# Mutating a nanobody against an EFTu/EF1A C-terminal domain protein

The starting design is a nanobody (VHH) that sets its three CDRs and part of its framework against the strands and loops of its target, a translation elongation factor EFTu/EF1A C-terminal domain-containing protein. All structures and binding effects described here are computed, not measured.

Target sequence: MKKIAGVSLYFLTEAEGGQKGLITEDFSTPVVFDVDQDLRFGLWSVVVKLHCKPSELRQAQGELYYLFHDSTEVPHHLLEPGNTFSLKTNRTIAKGRIESIIEK

Starting nanobody: QVQLVESGGALVQPGGSLRLSCAASGFTFSKSFMRWYRQAPGKEREWVAGIDQYGIDTKYEDSVKGRFTISRDDARNTVYLQMNSLKPEDTAVYYCAKEDISGDDLTDDYWGQGTQVTVSS

Co-folded model of the target and the binder:
Amino acid sequence: MKKIAGVSLYFLTEAEGGQKGLITEDFSTPVVFDVDQDLRFGLWSVVVKLHCKPSELRQAQGELYYLFHDSTEVPHHLLEPGNTFSLKTNRTIAKGRIESIIEK
Amino acid sequence: QVQLVESGGALVQPGGSLRLSCAASGFTFSKSFMRWYRQAPGKEREWVAGIDQYGIDTKYEDSVKGRFTISRDDARNTVYLQMNSLKPEDTAVYYCAKEDISGDDLTDDYWGQGTQVTVSS
Repeated sequence: MKKIAGVSLYFLTEAEGGQKGLITEDFSTPVVFDVDQDLRFGLWSVVVKLHCKPSELRQAQGELYYLFHDSTEVPHHLLEPGNTFSLKTNRTIAKGRIESIIEK
Repeated sequence: QVQLVESGGALVQPGGSLRLSCAASGFTFSKSFMRWYRQAPGKEREWVAGIDQYGIDTKYEDSVKGRFTISRDDARNTVYLQMNSLKPEDTAVYYCAKEDISGDDLTDDYWGQGTQVTVSS
């Protein structure tokens, strides 16, 4: 069963170490939660669906869920309002916060 | 209409290898997240492996890690499950499934009739 979170995001500029350009469509990337920086629960990808393209201030709202949500090991408990996280490839491309849990 | 057709299941001896295929149609395969599930007699369906749209992030159920490999061929709209070092406990009907990126998780997955894998001496 898929646990879906409402999120707020900030997309890092190239000068801040982020990727060149803006993400314009839904994407998937590994997530690192600030409360789990040592990855005690593993490194897992999330799917991110943006409500709108990022603003001039590189901010966006969207929905997030674990890509492999049916795994018995996936850490659904990290999807908790108030938790902050980084979306990472070989670099941090965005920082975010879990704002709410969404039921569909 | 989404269609997923599994094939390649067979009877094999313990330690043997088998490659399953899942032919996909009715959606944009190259933008999809694909998964394999299995169901043994008298047991609930369990997730086996998953692959992202780029073929880069793959994850496996613990009991198959190191033995099974999921892969995809976007030119052929096909996802594969390479199964090595097969054990009797791998005996099951194997199904592929498409992740619906829209986030509907109730009855969102489609899987076909599946393909039977039997590991027996």

Numbering is sequential along each chain and follows no antibody scheme. Residues belong to the nanobody unless marked as the target's.

In CDR1, F33 lies against target S28, V47 and L67. In CDR2, D57 hydrogen-bonds to target S45 and K59 to the backbone of target L43. In CDR3, E99 forms a salt bridge with target K2, and I101 rests on target V47. Framework residues Y37, W47 and K65 meet the target loop spanning F68 to E73.

Each mutant is made from the running best, initially this design, and compared with it. Mutations are carried forward only where stated.

## 1. D52Y/I101M

D52 in CDR2 grazes target L67 and F68, while I101 contacts target V47 and makes a backbone hydrogen bond to target K49. Predicted affinity is far lower for this mutant. It has no reliable pose, so contacts cannot show which mutation is responsible.

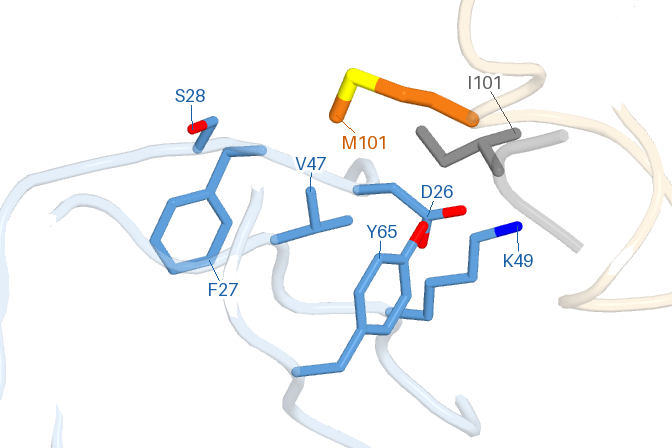
I101M, with the old side chain in gray, the new one in orange and target residues, including F27, V47 and K49, in blue. Dashes in these pictures mark polar contacts in a single prediction; the text counts only contacts that most of the models share.

## 2. R35S/D57M

R35 in CDR1 brushes target H69 and D70, and D57 bonds to target S45 while leaning on target F68. The modelled interface holds about level. M57 lies along target L43, W44 and S45, which may compensate for the lost hydrogen bond. The salt bridge from E99 to target K2 also disappears.

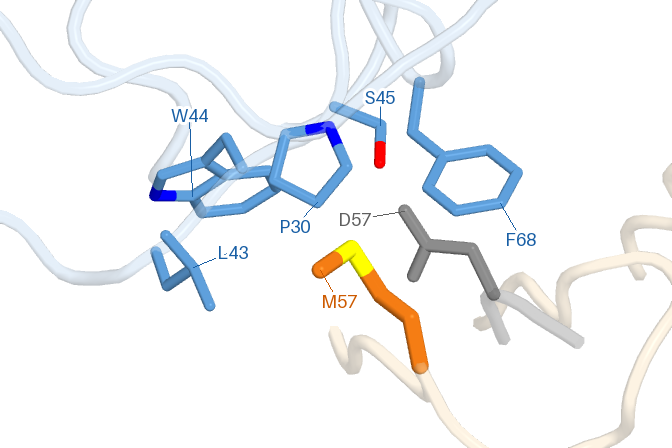
D57M beside target L43, W44, S45 and F68.

## 3. K59M/D108Q

K59 lies against target W44 and F68 and bonds to the backbone of target L43, whereas D108 in CDR3 has no stable contact. The modelled interface deteriorates sharply, leaving no dependable pose. Methionine cannot donate lysine's hydrogen bond, a plausible cause, although D108Q may contribute.

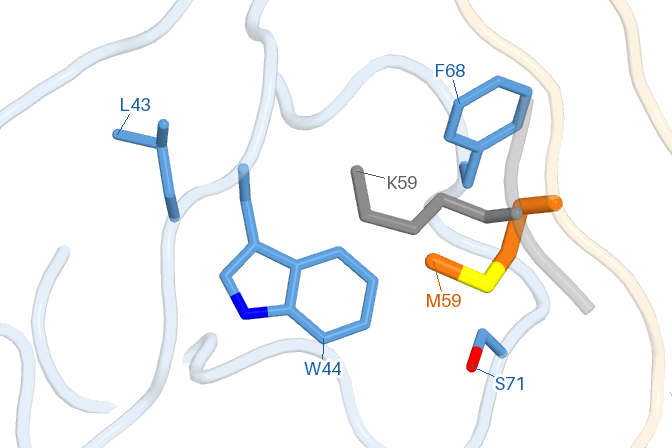
K59M with target L43, W44 and F68.

## 4. E99L

E99 pairs with target K2 and rests against target Y65. With leucine here, predicted affinity is much lower, and the nanobody cannot be placed with confidence. Losing the salt bridge seems an incomplete explanation, since mutant 2 loses it at no net cost.

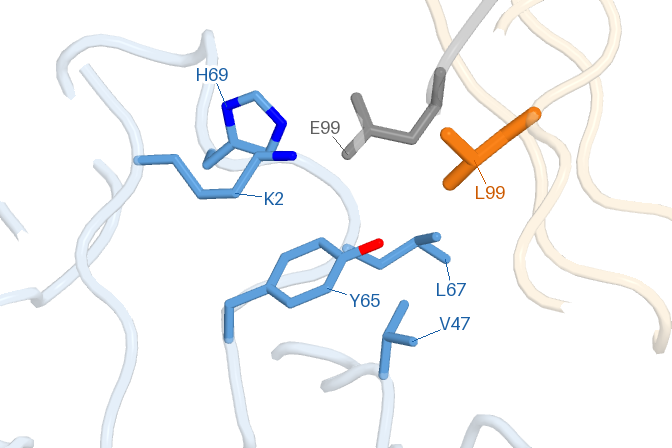
E99L among target K2, Y65 and L67.

## 5. G103I/D105P

Neither G103 nor D105, both in CDR3, holds a lasting contact with the target. Predicted affinity is essentially unchanged. I103 only skims target K49, and P105 target I4, probably too lightly to matter.

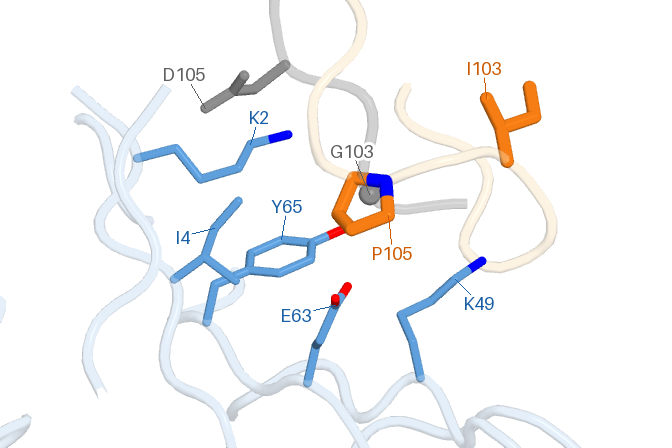
G103I and D105P near target K2, I4 and K49, with the old binder overlaid on the new pose.

## 6. F33P

The ring of F33 covers target S28, V47 and L67. The modelled interface improves, and F33P enters the running best. P33 keeps only the contact with target L67, but in CDR2, Q53 now bonds to the backbone of target S28 and Y54 reaches target P30 and T89. The smaller residue may let CDR2 settle closer, outweighing the loss of some framework packing and the E99 salt bridge.

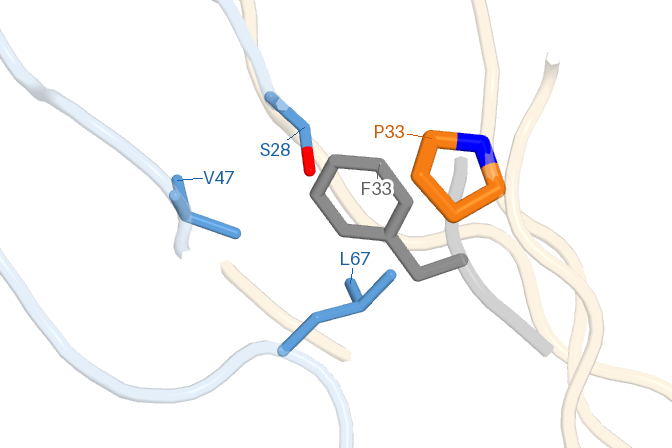
F33P facing target S28, V47 and L67.

## 7. D52E

D52 sits just within reach of target S45, L67 and F68. Lengthening it to glutamate gives lower predicted affinity and no trustworthy pose. Because the charge is preserved, the likely problem is limited room.

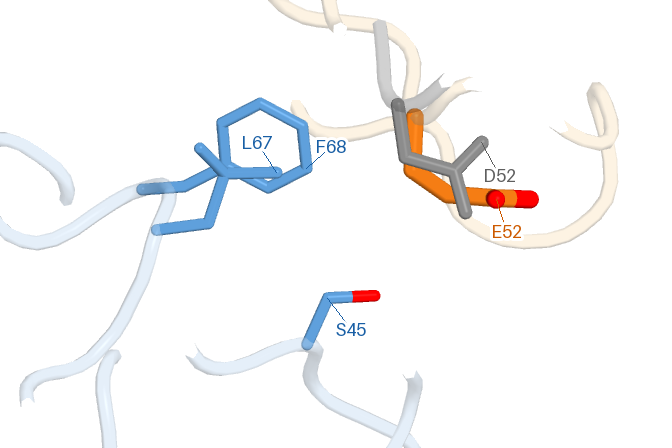
D52E next to target S45, L67 and F68.

## 8. I56Y/I101H

I56 in CDR2 lightly touches target P30 and L43, and I101 lies on target F27, S28 and V47. The modelled interface is about as good as before. Y56 finds no stable partner, H101 retains only target V47, and Y54 loses its packing. Renewed framework contacts, from Y37 to target D70 and W47 to target F68, may offset this.

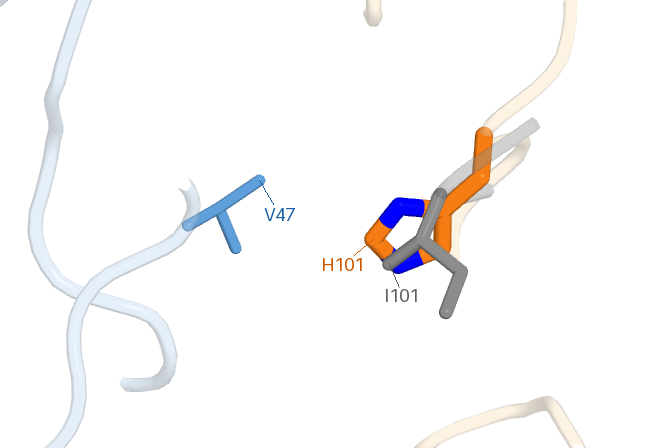
I101H by target V47, with the old binder superposed on the new pose.

## 9. Y54G/S102T

Y54 rests on target P30 and T89 and bonds to the backbone of target S28, while S102 in CDR3 grazes target D26 and K49. Predicted affinity is lower. G54 loses the tyrosine's contacts, whereas T102 sits much as serine does. The missing ring is the likelier cause, though it is not tested alone.

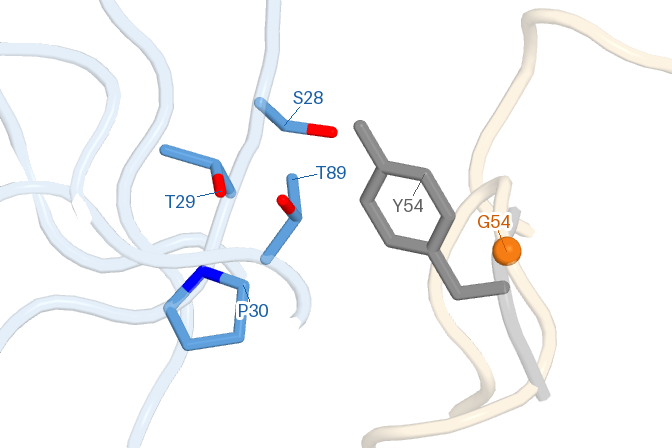
Y54G opposite target S28, T29, P30 and T89.

## 10. D57S

D57 fits against target W44, S45 and F68, bonding to both the side chain and backbone of target S45. The modelled interface deteriorates severely, and no convincing pose remains. Since methionine is tolerated in mutant 2, on an earlier background, serine may simply be too short to fill this site.

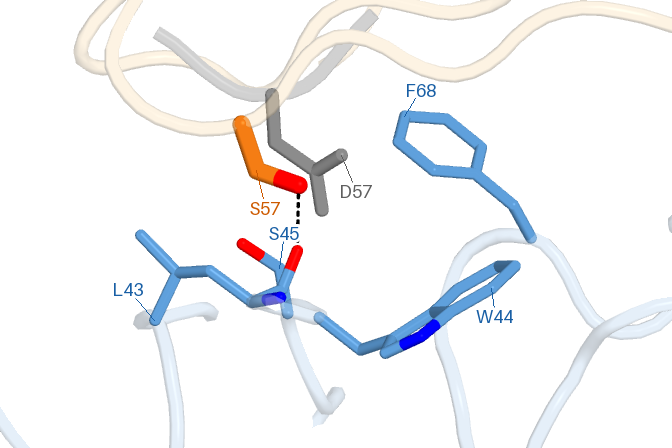
D57S with target W44, S45 and F68.

## 11. I56L/L106V

I56 makes only glancing contact with target P30 and L43, and L106 in CDR3 has no regular partner. Predicted affinity is far higher, and both mutations join F33P in the running best. L56 now sits firmly on target P30, Y54 extends to target T29, and V106 brushes target K2 and Y65. Leucine's branching may suit the proline ring better, but either mutation could contribute.

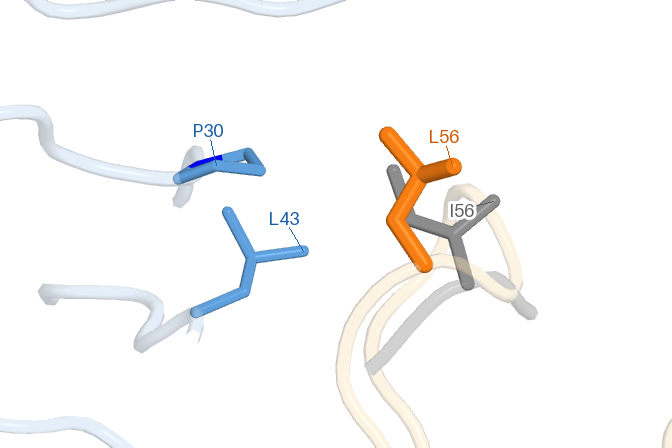
I56L beside target P30 and L43.

## 12. I51Y

I51, at the base of CDR2, is in faint contact with target F68. With tyrosine, the modelled interface deteriorates. Y51 merely skims target L67 and F68, while R35 loses a bond to the backbone of target L67 and Y54 leaves target P30. Y37 and W47 gain contacts, suggesting that the added bulk tilts the nanobody toward its framework.

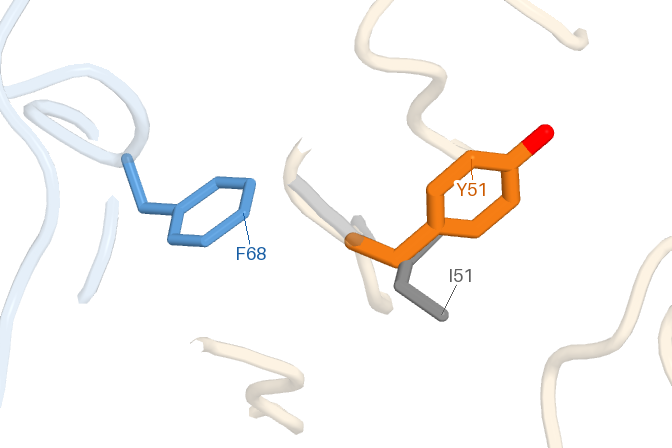
I51Y near target F68.

## 13. L56M/K59F

L56 covers target P30, and K59 runs past target W44 and F68 to bond with the backbone of target L43. This pair gives much lower predicted affinity and no reliable pose. As in mutant 3, a hydrophobic residue removes the lysine's hydrogen bond donor, a likely cause that neither mutant isolates.

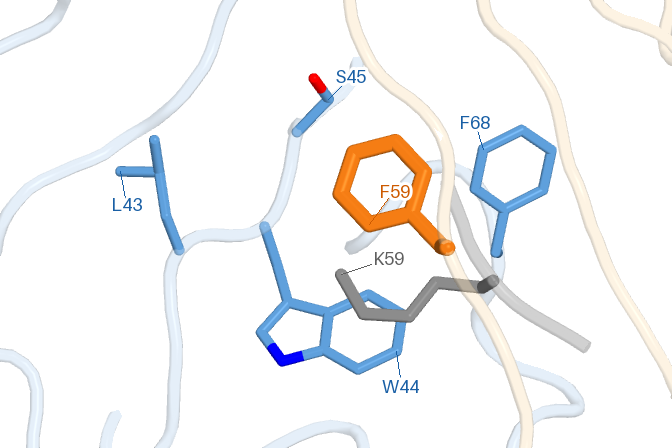
K59F among target L43, W44 and F68.

## 14. D52M

In the running best, D52 hydrogen-bonds to target S45. The modelled interface deteriorates greatly with methionine. M52 contacts target T29, P30 and S45, but the hydrogen bond is gone and Y54 loses target T29 and P30. The longer side chain appears to displace its neighbour, consistent with the results for glutamate and tyrosine here.

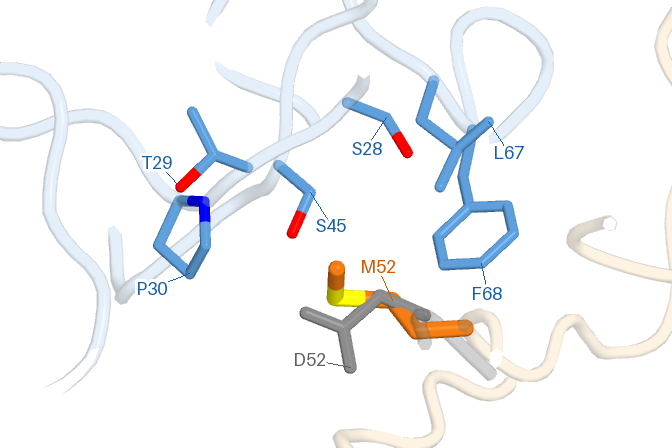
D52M facing target T29, P30 and S45.

## 15. E99D/V106L

E99 now hydrogen-bonds to target Y65, and V106 lies at the edge of target K2 and Y65. Predicted affinity stays about the same. D99 only grazes target L67, and L106 has no stable contact. The E99 bond thus looks dispensable, and the tolerated reversion hints that I56L matters more in mutant 11.

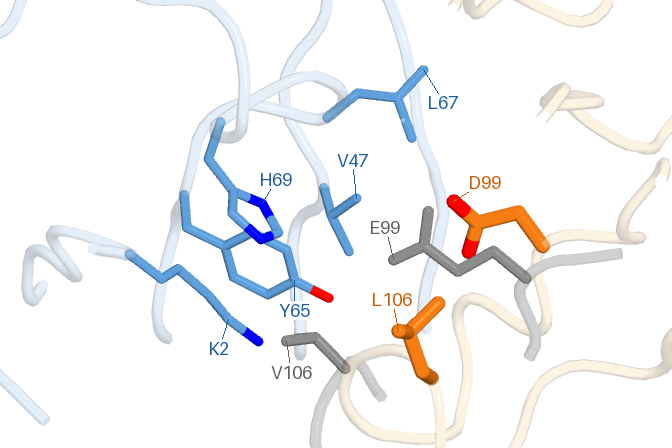
E99D and V106L with target K2, Y65 and L67.

## 16. G50F/Q53E

In CDR2, G50 just reaches target F68 and Q53 just reaches target S28. The modelled interface deteriorates drastically, with no well-defined pose. A ring may not fit where glycine sits, or the new charge may be unfavorable near D52, but there are no contacts to decide between these explanations.

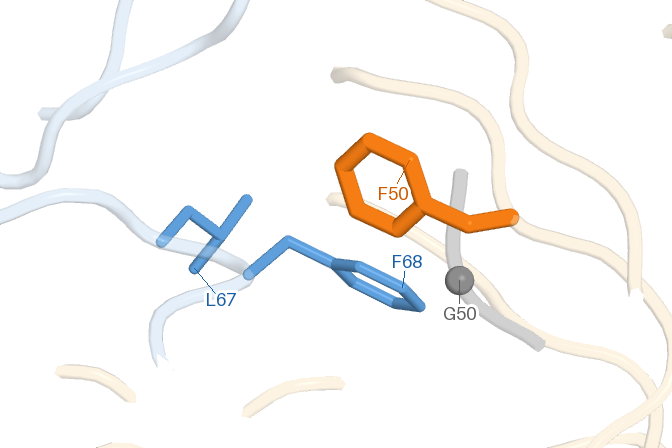
G50F next to target L67 and F68.

## 17. E99L/D108P

E99 bonds to target Y65, while D108 has no lasting target contact. Predicted affinity is much higher, and both mutations pass into the running best. L99 only brushes target F68, and P108 has no steady partner. Elsewhere, R35 trades its bond to target L67 for a salt bridge with target D70, L56 reaches target L43, and D104 makes a backbone bond to target K2, although D57 loses its bond to the side chain of target S45.

The effect therefore seems indirect, perhaps a reshaping of CDR3. Given the opposite result for E99L in mutant 4, leucine probably depends on P108, the earlier mutations, or both.

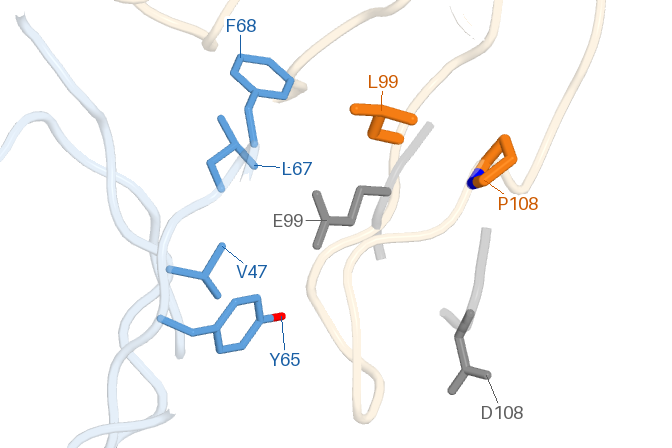
E99L and D108P with target V47, Y65, L67 and F68.

## 18. Y54F/I101F

Y54 lies across target T29, P30 and T89, while I101 contacts target F27 and V47 and makes a backbone bond to target K49. The modelled interface deteriorates steeply. Both phenylalanines keep these contacts, and F101 adds target S28, but V106 loses its backbone bond to target Y65. These small changes do not explain so large an effect.

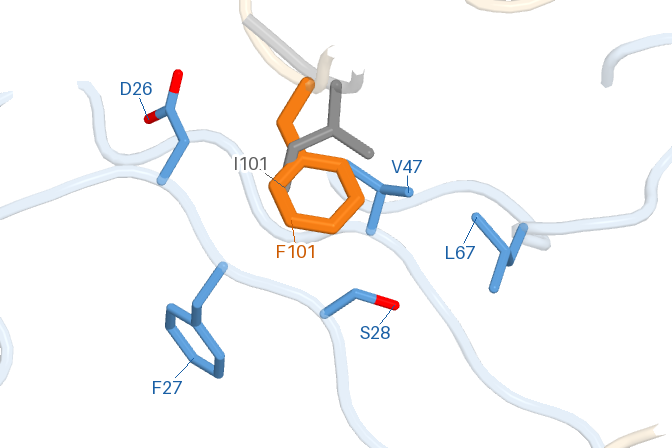
I101F against target F27, S28 and V47.

## 19. S102F/D105I

S102 makes a backbone bond to target K49, and D105 forms a salt bridge with target K2 and a hydrogen bond to target H69. Predicted affinity is far lower. F102 spreads over target D26, V47 and K49, but I105 has no stable contact, and Y54, L56 and I101 each lose some packing. Both the missing charge and displacement by the new ring could be responsible. The tolerance of D105P in mutant 5 fits this, as D105 is not engaged in that background.

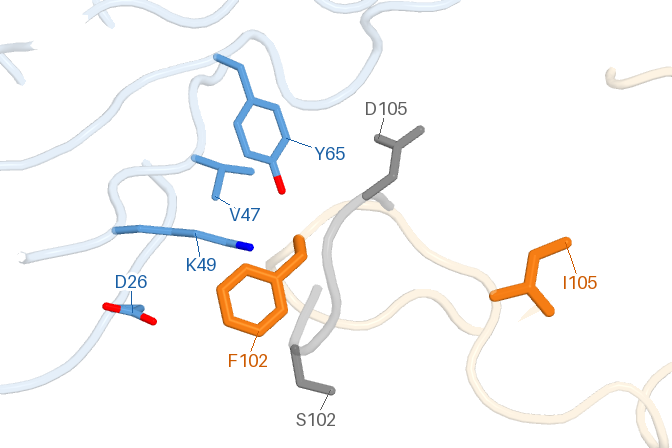
S102F and D105I near target D26, V47, K49 and Y65, with the old binder overlaid on the new pose.

## The final design and what the target favors

The best design overall is mutant 17, which carries F33P/I56L/E99L/L106V/D108P and has far higher predicted affinity than the starting design.

Final sequence: QVQLVESGGALVQPGGSLRLSCAASGFTFSKSPMRWYRQAPGKEREWVAGIDQYGLDTKYEDSVKGRFTISRDDARNTVYLQMNSLKPEDTAVYYCAKLDISGDDVTPDYWGQGTQVTVSS

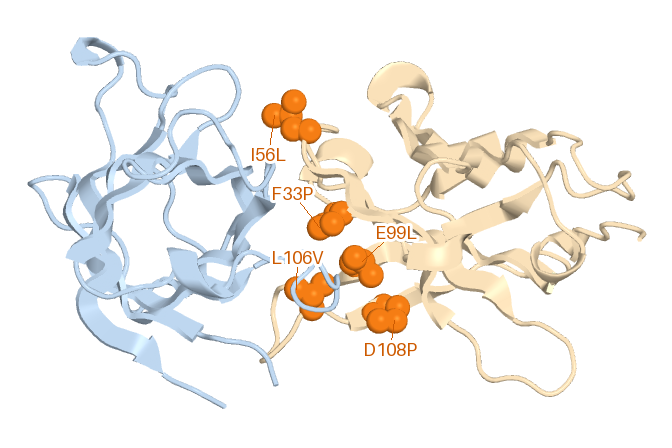
The final complex, with the target in pale blue, the nanobody in pale orange and side chains that differ from the start as orange spheres.

The predictions favor a closely fitted CDR2. A short aspartate at 52 bonds to target S45, and position 57 needs enough side chain to lie against the target's L43 to S45 stretch. Lysine at 59 combines packing against target W44 and F68 with a bond to the backbone of target L43. Tyrosine at 54 and leucine at 56 cover the surface around target P30, apparently helped by a compact proline at 33.

In CDR3, the models favor isoleucine at 101 over target F27 and V47, backbone bonds to target K2, K49 and Y65, and an acidic residue at 105 once it reaches target K2. L99 is favored only as tested with P108 in the later background. R35 and K65 supply positive charges for target D70 and E73.

The predictions argue against enlarging positions 51 and 52 or shortening 57 to serine. With less certainty, because the mutations come in pairs, they also disfavor hydrophobic replacements for K59, glycine at 54, and phenylalanine at 50, 101 or 102. Extra bulk that adds local contacts often costs others nearby.